# Mutational analysis of a minibinder against an archaeal DUF192 protein

Target sequence: MLIPIKVNNQIIQAKLCNNILTRALGLLFSYKKSALLVSSKESRLKTSIHTFFMLNSIDVIWLDKDKRIIEIKTLKPFRHHTPKSKAKYILEIPSNTINNITKIDFKINI

Starting binder sequence: MSIEELISKMLKAQFAEILKDVEEGDDEEDEEDQEMKKRVKKLYNAIKNSDNLSFVLYAFLVLVFVILPQN

Predicted starting complex, target first:
Amino acid sequence: MLIPIKVNNQIIQAKLCNNILTRALGLLFSYKKSALLVSSKESRLKTSIHTFFMLNSIDVIWLDKDKRIIEIKTLKPFRHHTPKSKAKYILEIPSNTINNITKIDFKINI
Amino acid sequence: MSIEELISKMLKAQFAEILKDVEEGDDEEDEEDQEMKKRVKKLYNAIKNSDNLSFVLYAFLVLVFVILPQN
Repeated sequence: MLIPIKVNNQIIQAKLCNNILTRALGLLFSYKKSALLVSSKESRLKTSIHTFFMLNSIDVIWLDKDKRIIEIKTLKPFRHHTPKSKAKYILEIPSNTINNITKIDFKINI
Repeated sequence: MSIEELISKMLKAQFAEILKDVEEGDDEEDEEDQEMKKRVKKLYNAIKNSDNLSFVLYAFLVLVFVILPQN
């Protein structure tokens, strides 16, 4: 399921990962795709991301419950990162898709 | 160093980096978080001195697909 996400002044389509299975799979074996992962609760450890077996580098943007950016990191394949602060949402986009990311907005329908 | 020893060393190094990353921080953690950290550490201790590549590789796959929360 794809949802539109505003990143700066652009709209991207991202795979919505809002359950245990879709979060675990994420972008596994995907090539140059984007995903929005939704954690069950605001957490530091539960929003850790790994890139084992991915085919491309990604820019990972951690957002708090208010959709404010708390951390951005580029991960090459076969890496792991735990954010330094609690996050609720994680946006994964292929590296160098959008430079200087400063604004993220989206709407998840219930 | 054989190819097998190189792969084993690289997997152990990556495992150790993950353990360090997970253990950093002083924020409150629920029981699920504490159990995950305990499993990572236990699995690392089991393989850090092993010279069996199959065992080290198996442990790494368990880490990635069973223990770590998400991709």

The target was a DUF192 domain-containing protein from a Candidatus Woesearchaeota archaeon, or possibly one domain of it. Its binding site consisted mostly of loops and included basic residues (K41, R44, K46, K84, K86), an aromatic patch (H50, F52, F53, H80) and the segment from R23 to L28.

The binder had 71 residues and three helices. Initially, helices 1 and 3 lay against the aromatic patch, an acidic loop and helix 2 faced target residues K41 to K46, and the C-terminal tail reached target R23 and H50.

Each variant was compared with its parent sequence, the best design at that point. All structures and outcomes were computed from models of the interface, and none was measured.

## D21Y/L68N

The D21Y/L68N variant was predicted to bind far more weakly than the parent sequence. In helix 1, binder D21 had hydrogen-bonded to target H80 and the T82 backbone, while binder L68 in the tail had rested against target H50 and H80. The variant could not be placed reliably on the target. Either the bulky tyrosine or the loss of the nonpolar leucine may have been responsible.

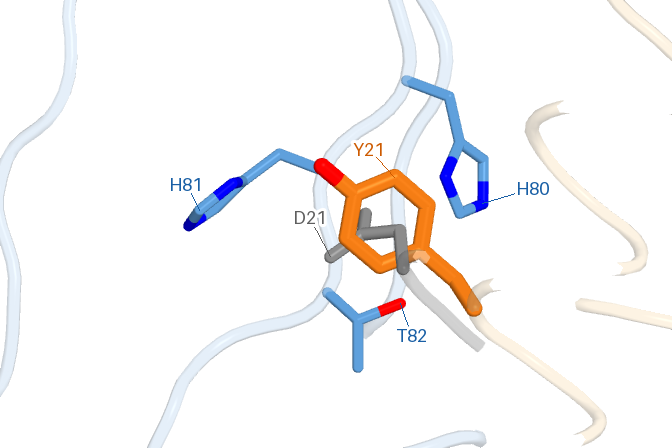
D21Y beside target H80, H81 and T82, with the old side chain in gray, the new one in orange and target residues in blue. Only one of the repeated predictions is pictured each time, with dashes for its possible hydrogen bonds; the discussion ignores those that don't recur across predictions.

## Q14H/M36I

In silico, Q14H/M36I raised predicted affinity, and both mutations were carried forward. Binder Q14 in helix 1 had touched target F52 and hydrogen-bonded to the F78 backbone, whereas histidine found no consistent partner. In helix 2, isoleucine kept the methionine's contact with target L45 and added K46. The stiffer, branched side chain may have suited this surface, although neither mutation was tested alone.

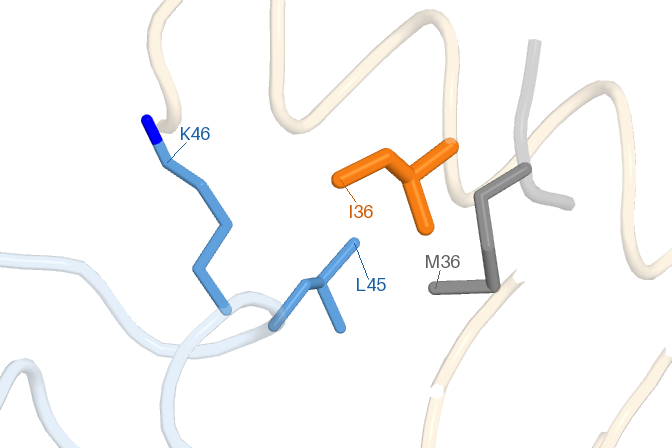
M36I beside target L45 and K46.

## N71Y

Under N71Y, computed affinity fell sharply, and the mutation was discarded. The binder's terminal asparagine had hydrogen-bonded to the backbone of target L27, L28 and H50 while nestling against L25 and M54. No reliable binding mode emerged with tyrosine. A small amide can both donate and accept hydrogen bonds at close range, an arrangement that a large ring probably could not reproduce.

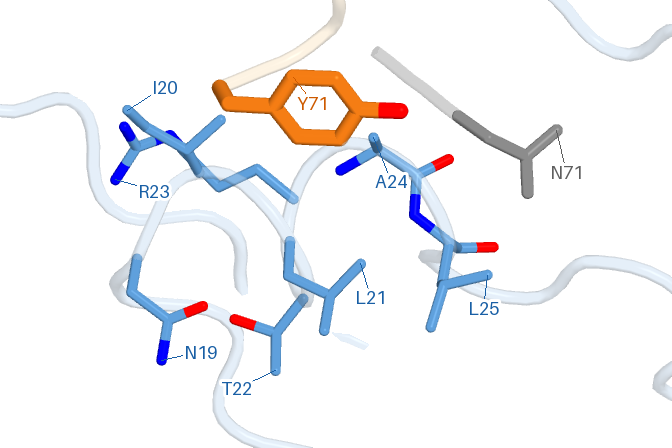
N71Y superimposed on the parent pose, near target residues N19 to L25.

## E29D

Following E29D, the modelled complex showed improved binding, and this variant became the parent sequence. Both glutamate and aspartate at this binder loop position formed a salt bridge with target R44. The mutation kept the charge and shortened the side chain by a methylene group, but the contacts did not explain the gain.

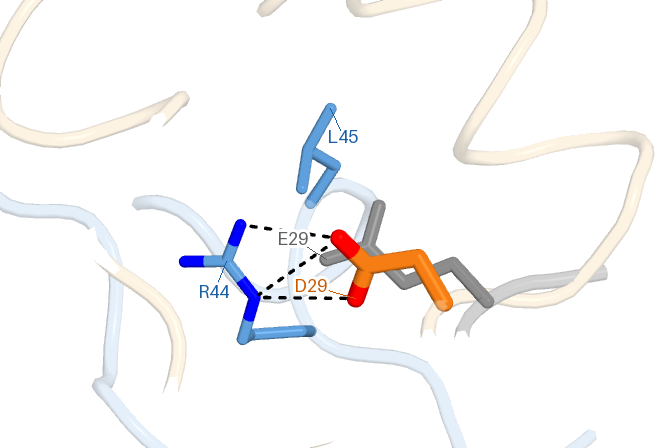
E29D beside target R44 and L45.

## D26Q/D29M

The prediction for D26Q/D29M was weaker binding, so the parent sequence was retained. Binder D26 had lain against target K84, sharing a backbone-to-backbone hydrogen bond with it, and binder D29 had paired with target R44. Neither replacement held a stable contact, and binder E28 lost its backbone hydrogen bond to target K86. Longer, uncharged side chains may have unsettled the loop on this basic surface.

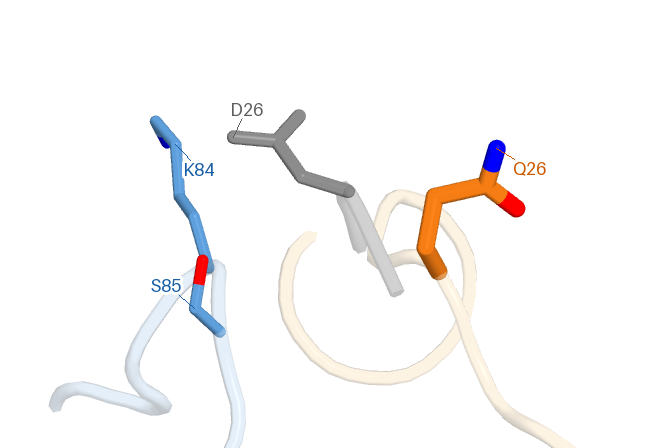
D26Q beside target K84 and S85.

## E24L/L68Q

In this model, E24L/L68Q appeared to leave the binder far worse at binding the target, and it was set aside. Binder E24 in the acidic loop had formed a salt bridge with target K84, which leucine cannot do. Binder L68 had only grazed target L45, S48, H50 and H80. The lost charge was a plausible cause, but the variant's placement was uncertain and L68Q could also have contributed.

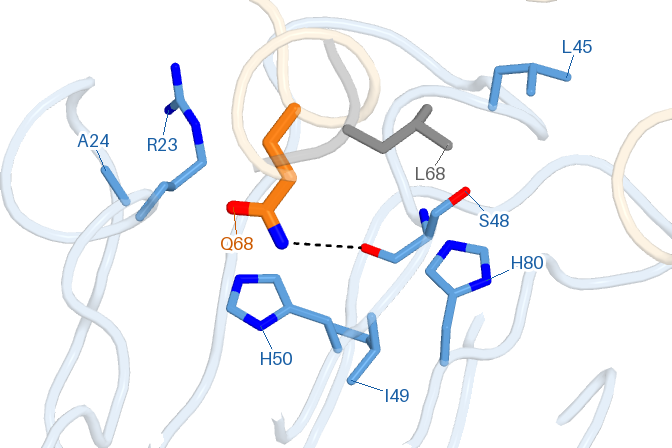
L68Q with nearby target residues, including L45, S48, H50 and H80.

## D26L

Relative to the parent sequence, D26L was predicted to bind much more weakly and was not kept. The binder loop lost its packing and backbone hydrogen bond with target K84, and leucine merely brushed target L45. Helix 1 also changed partners, with binder D21 hydrogen-bonding to target H80 instead of H81. This suggested that aspartate supported a loop shape on which the wider pose depended.

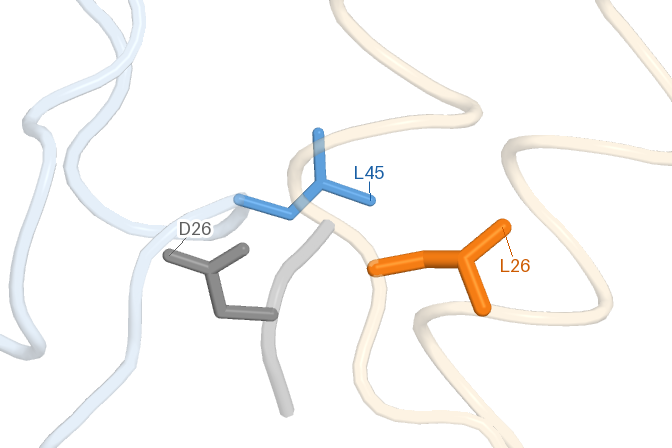
D26L near target L45, with the parent binder superimposed on the variant pose.

## E23S

In silico, E23S had little effect on predicted affinity, and the parent sequence stood. At the end of binder helix 1, glutamate and serine each made only glancing contact with target R44. Although it lay near an arginine, the glutamate had formed no salt bridge, which may explain why its charge was dispensable.

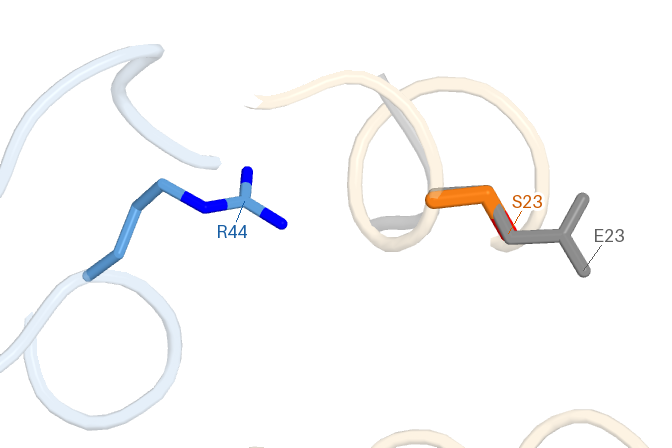
E23S beside target R44.

## I18T

Under I18T, computed affinity held roughly steady, and the mutation was not adopted. Threonine in binder helix 1 sat against target H80, as isoleucine had. Elsewhere, binder L68 gained contact with target H80 and binder F65 lost contact with target H50. Isoleucine and threonine are both β-branched, so shape may have mattered more here than hydrophobicity.

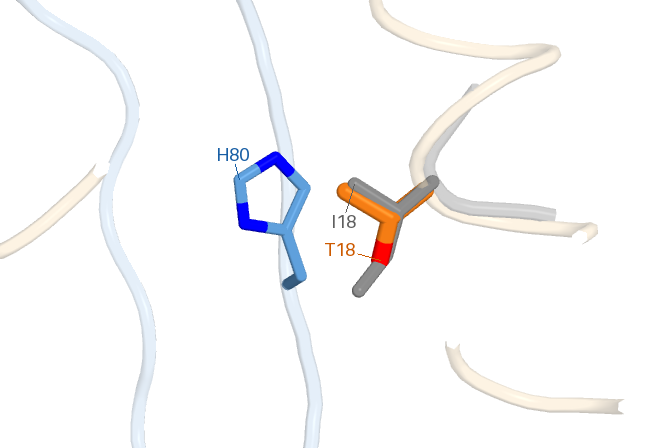
I18T beside target H80.

## D21L/G25S

Following D21L/G25S, the modelled complex showed severely impaired binding, and the pair was rejected. Binder D21 had hydrogen-bonded to target H81 and the T82 backbone, whereas the leucine side chain only leaned on H81. Both new residues made backbone hydrogen bonds to target R44, but binder E24 and D26 lost their polar links to target K84. Removing either the carboxylate or the flexible loop glycine may have redirected the loop.

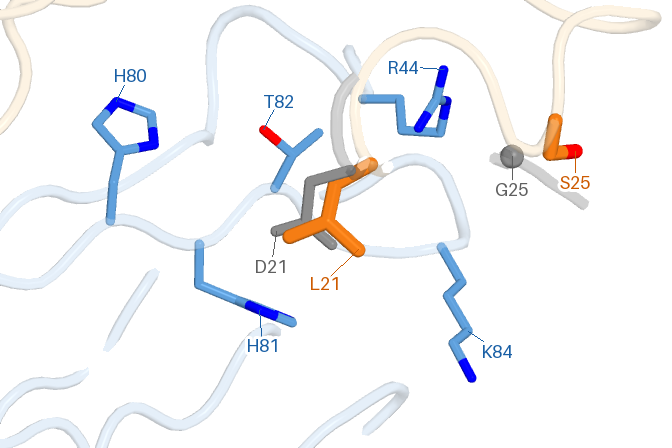
D21L/G25S among target R44, H80, H81, T82 and K84.

## D21A/N71L

D21A/N71L was expected to weaken binding greatly and was not carried forward. Alanine removed the hydrogen bonds from binder D21 to target H81 and T82, and binder E24 lost its salt bridge with target K84. The terminal leucine added packing against target L28 and T51 but gave up the asparagine's hydrogen bonds to the target backbone at L27, L28 and H50. The extra nonpolar contact apparently did not offset the combined polar losses.

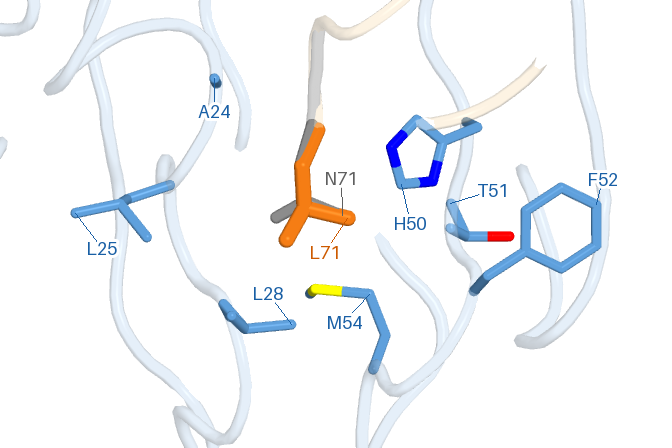
N71L among target residues including L25, L28, H50, T51 and M54.

## D33L

As modelled, D33L left the binder far poorer at binding the target, so aspartate was retained. From helix 2, binder D33 had hydrogen-bonded to target S43 and the backbone of R44 and L45. Leucine offered only packing against target L45 and K46, and binder D21 lost its hold on target H81 and T82. The carboxylate probably anchored this target loop in a way that a hydrocarbon of similar size could not.

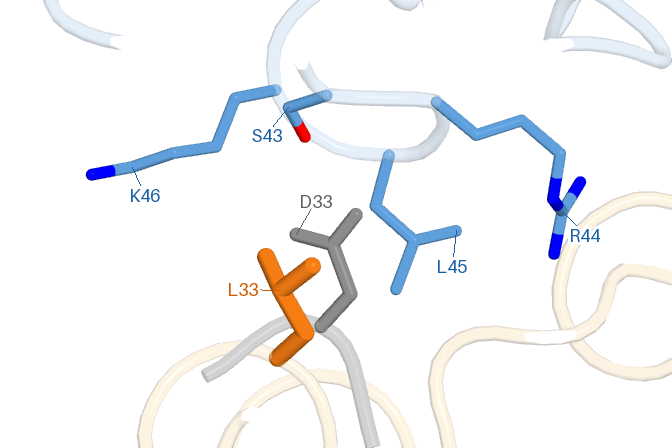
D33L beside target S43, R44, L45 and K46.

## D30N/F65N

The D30N/F65N variant was predicted to bind less tightly than the parent sequence and was dropped. In the binder loop, D30N exchanged a salt bridge with target K41 for a hydrogen bond to the target E42 backbone. In helix 3, binder F65 had packed against target H50 and F53, whereas asparagine scarcely reached F53. Lost aromatic packing was a plausible cause, although the mutations were not separated.

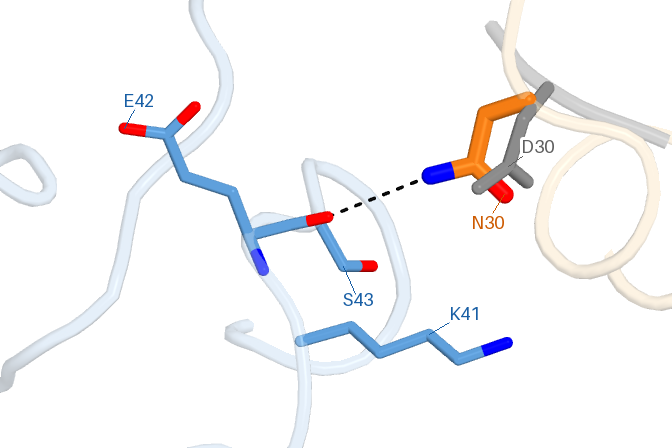
D30N beside target K41, E42 and S43.

## D29S/D30I

In silico, D29S/D30I left predicted affinity about the same, and the parent sequence was kept. The binder loop gave up its salt bridges from these positions to target R44 and K41, and the new residues made only marginal contacts. Meanwhile, binder D26 gained hydrogen bonds to target R44 and S85. Either the salt bridges contributed little or the new contacts compensated for them.

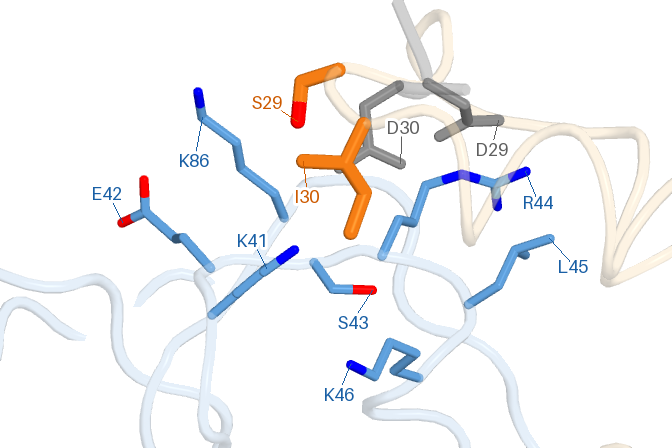
D29S/D30I near target residues K41 to K46 and K86.

## D27E/F60Y

Under D27E/F60Y, computed affinity rose, and both mutations entered the parent sequence. Like the aspartate before it, binder E27 in the loop lay against target S85 and K86 and hydrogen-bonded to the K86 backbone. Binder Y60 in helix 3 stayed on target F52. Elsewhere, binder H14 and F65 gained contact with target F52, and binder L68 with target S48, while hydrogen bonds to target H81 and K86 from binder D21 and E28 were lost. Closer packing around the aromatic patch may have produced the gain, which could not be assigned to either mutation.

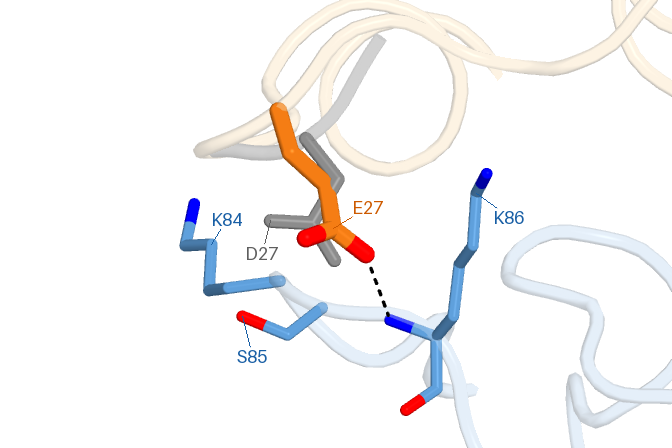
D27E beside target K84, S85 and K86.

## D26L in the D27E/F60Y background

Following D26L in the updated parent sequence, predicted binding was greatly impaired, and the mutation was again discarded. Binder D26 had still been packed against target K84 and linked to its backbone. With leucine, no dependable pose was found, consistent with a role for aspartate in shaping the loop.

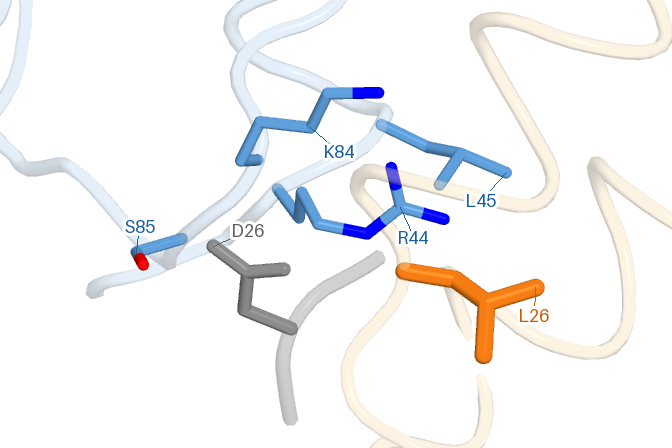
D26L superimposed on the parent pose, near target R44, L45, K84 and S85.

## E24G/D26L

The expectation for E24G/D26L was much weaker binding, and neither mutation was kept. Both binder loop positions lost their contacts with target K84. Glycine instead made a backbone hydrogen bond to target R44, and leucine settled on target L45. Binder E27 also let go of target S85 and K86. Any flexibility added by glycine thus appeared insufficient to accommodate the leucine.

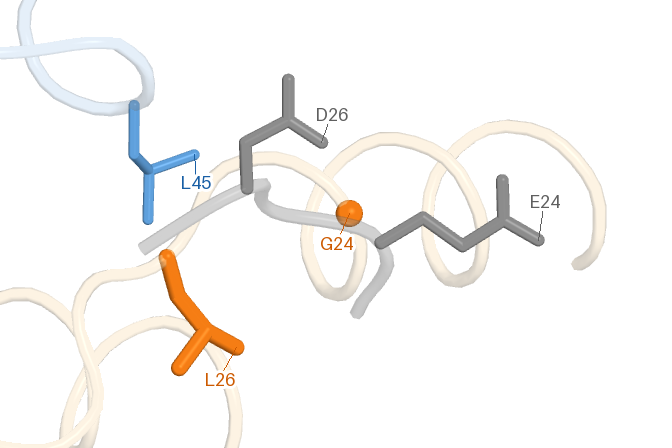
E24G/D26L near target L45, with the parent binder superimposed on the variant pose.

## F65D

In this model, F65D appeared to make the binder much worse at binding the target, and phenylalanine was retained. Binder F65 in helix 3 had contacted target H50, F52 and F53, whereas aspartate had no lasting partner. In the tail, binder P69 and Q70 lost hydrogen bonds to target H50, R23 and K46. A small, charged group probably suited the aromatic patch poorly and loosened the neighbouring tail.

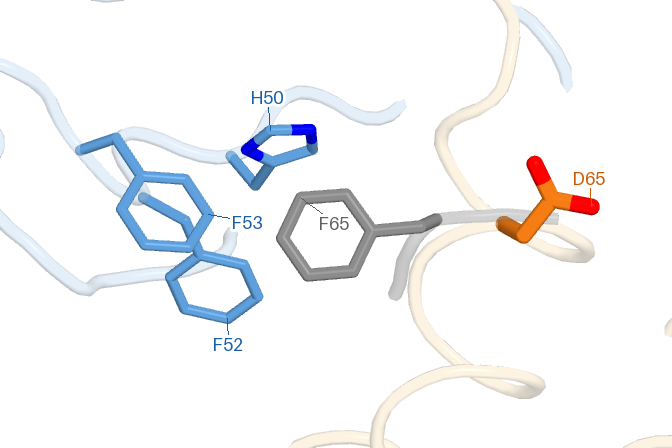
F65D beside target H50, F52 and F53.

## Q14H/D27E/E29D/M36I/F60Y

The best design overall combined these five mutations. It was predicted to bind far better than the starting binder, and its interface was modelled with confidence.

Final binder sequence: MSIEELISKMLKAHFAEILKDVEEGDEEDDEEDQEIKKRVKKLYNAIKNSDNLSFVLYAYLVLVFVILPQN

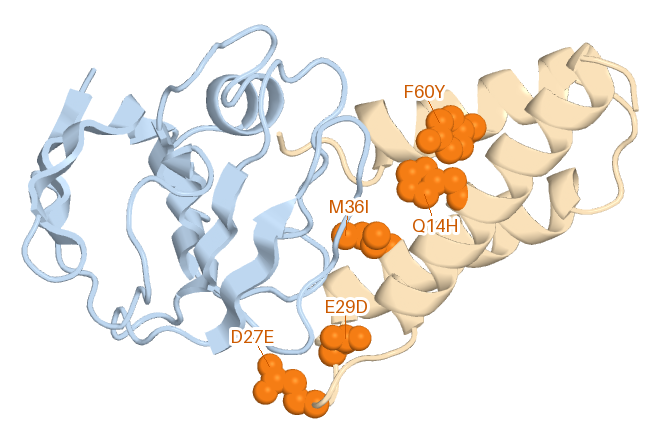
The final complex, with the target in pale blue, the binder in pale orange and side chains that differ from the start as orange spheres.

The predictions favored a binder that gripped the target's loops with short polar side chains and covered its aromatic patch with rings. Single mutations gave the clearest support for aspartate at binder position 26 (against target K84), aspartate at 33 (target S43 to L45), phenylalanine at 65 (target H50, F52 and F53) and asparagine at 71 (the target backbone at L27, L28 and H50). Aspartate was also preferred to glutamate at binder position 29.

Paired mutations gave less direct support for keeping binder D21, E24, G25 and L68, and for adopting H14 with I36 and E27 with Y60. Binder positions 18 and 23 tolerated smaller polar residues, and D29 and D30 could be replaced together at little cost. The predictions disfavored leucine in place of the anchoring aspartates, a bulky ring at the C-terminus and an acidic residue at position 65.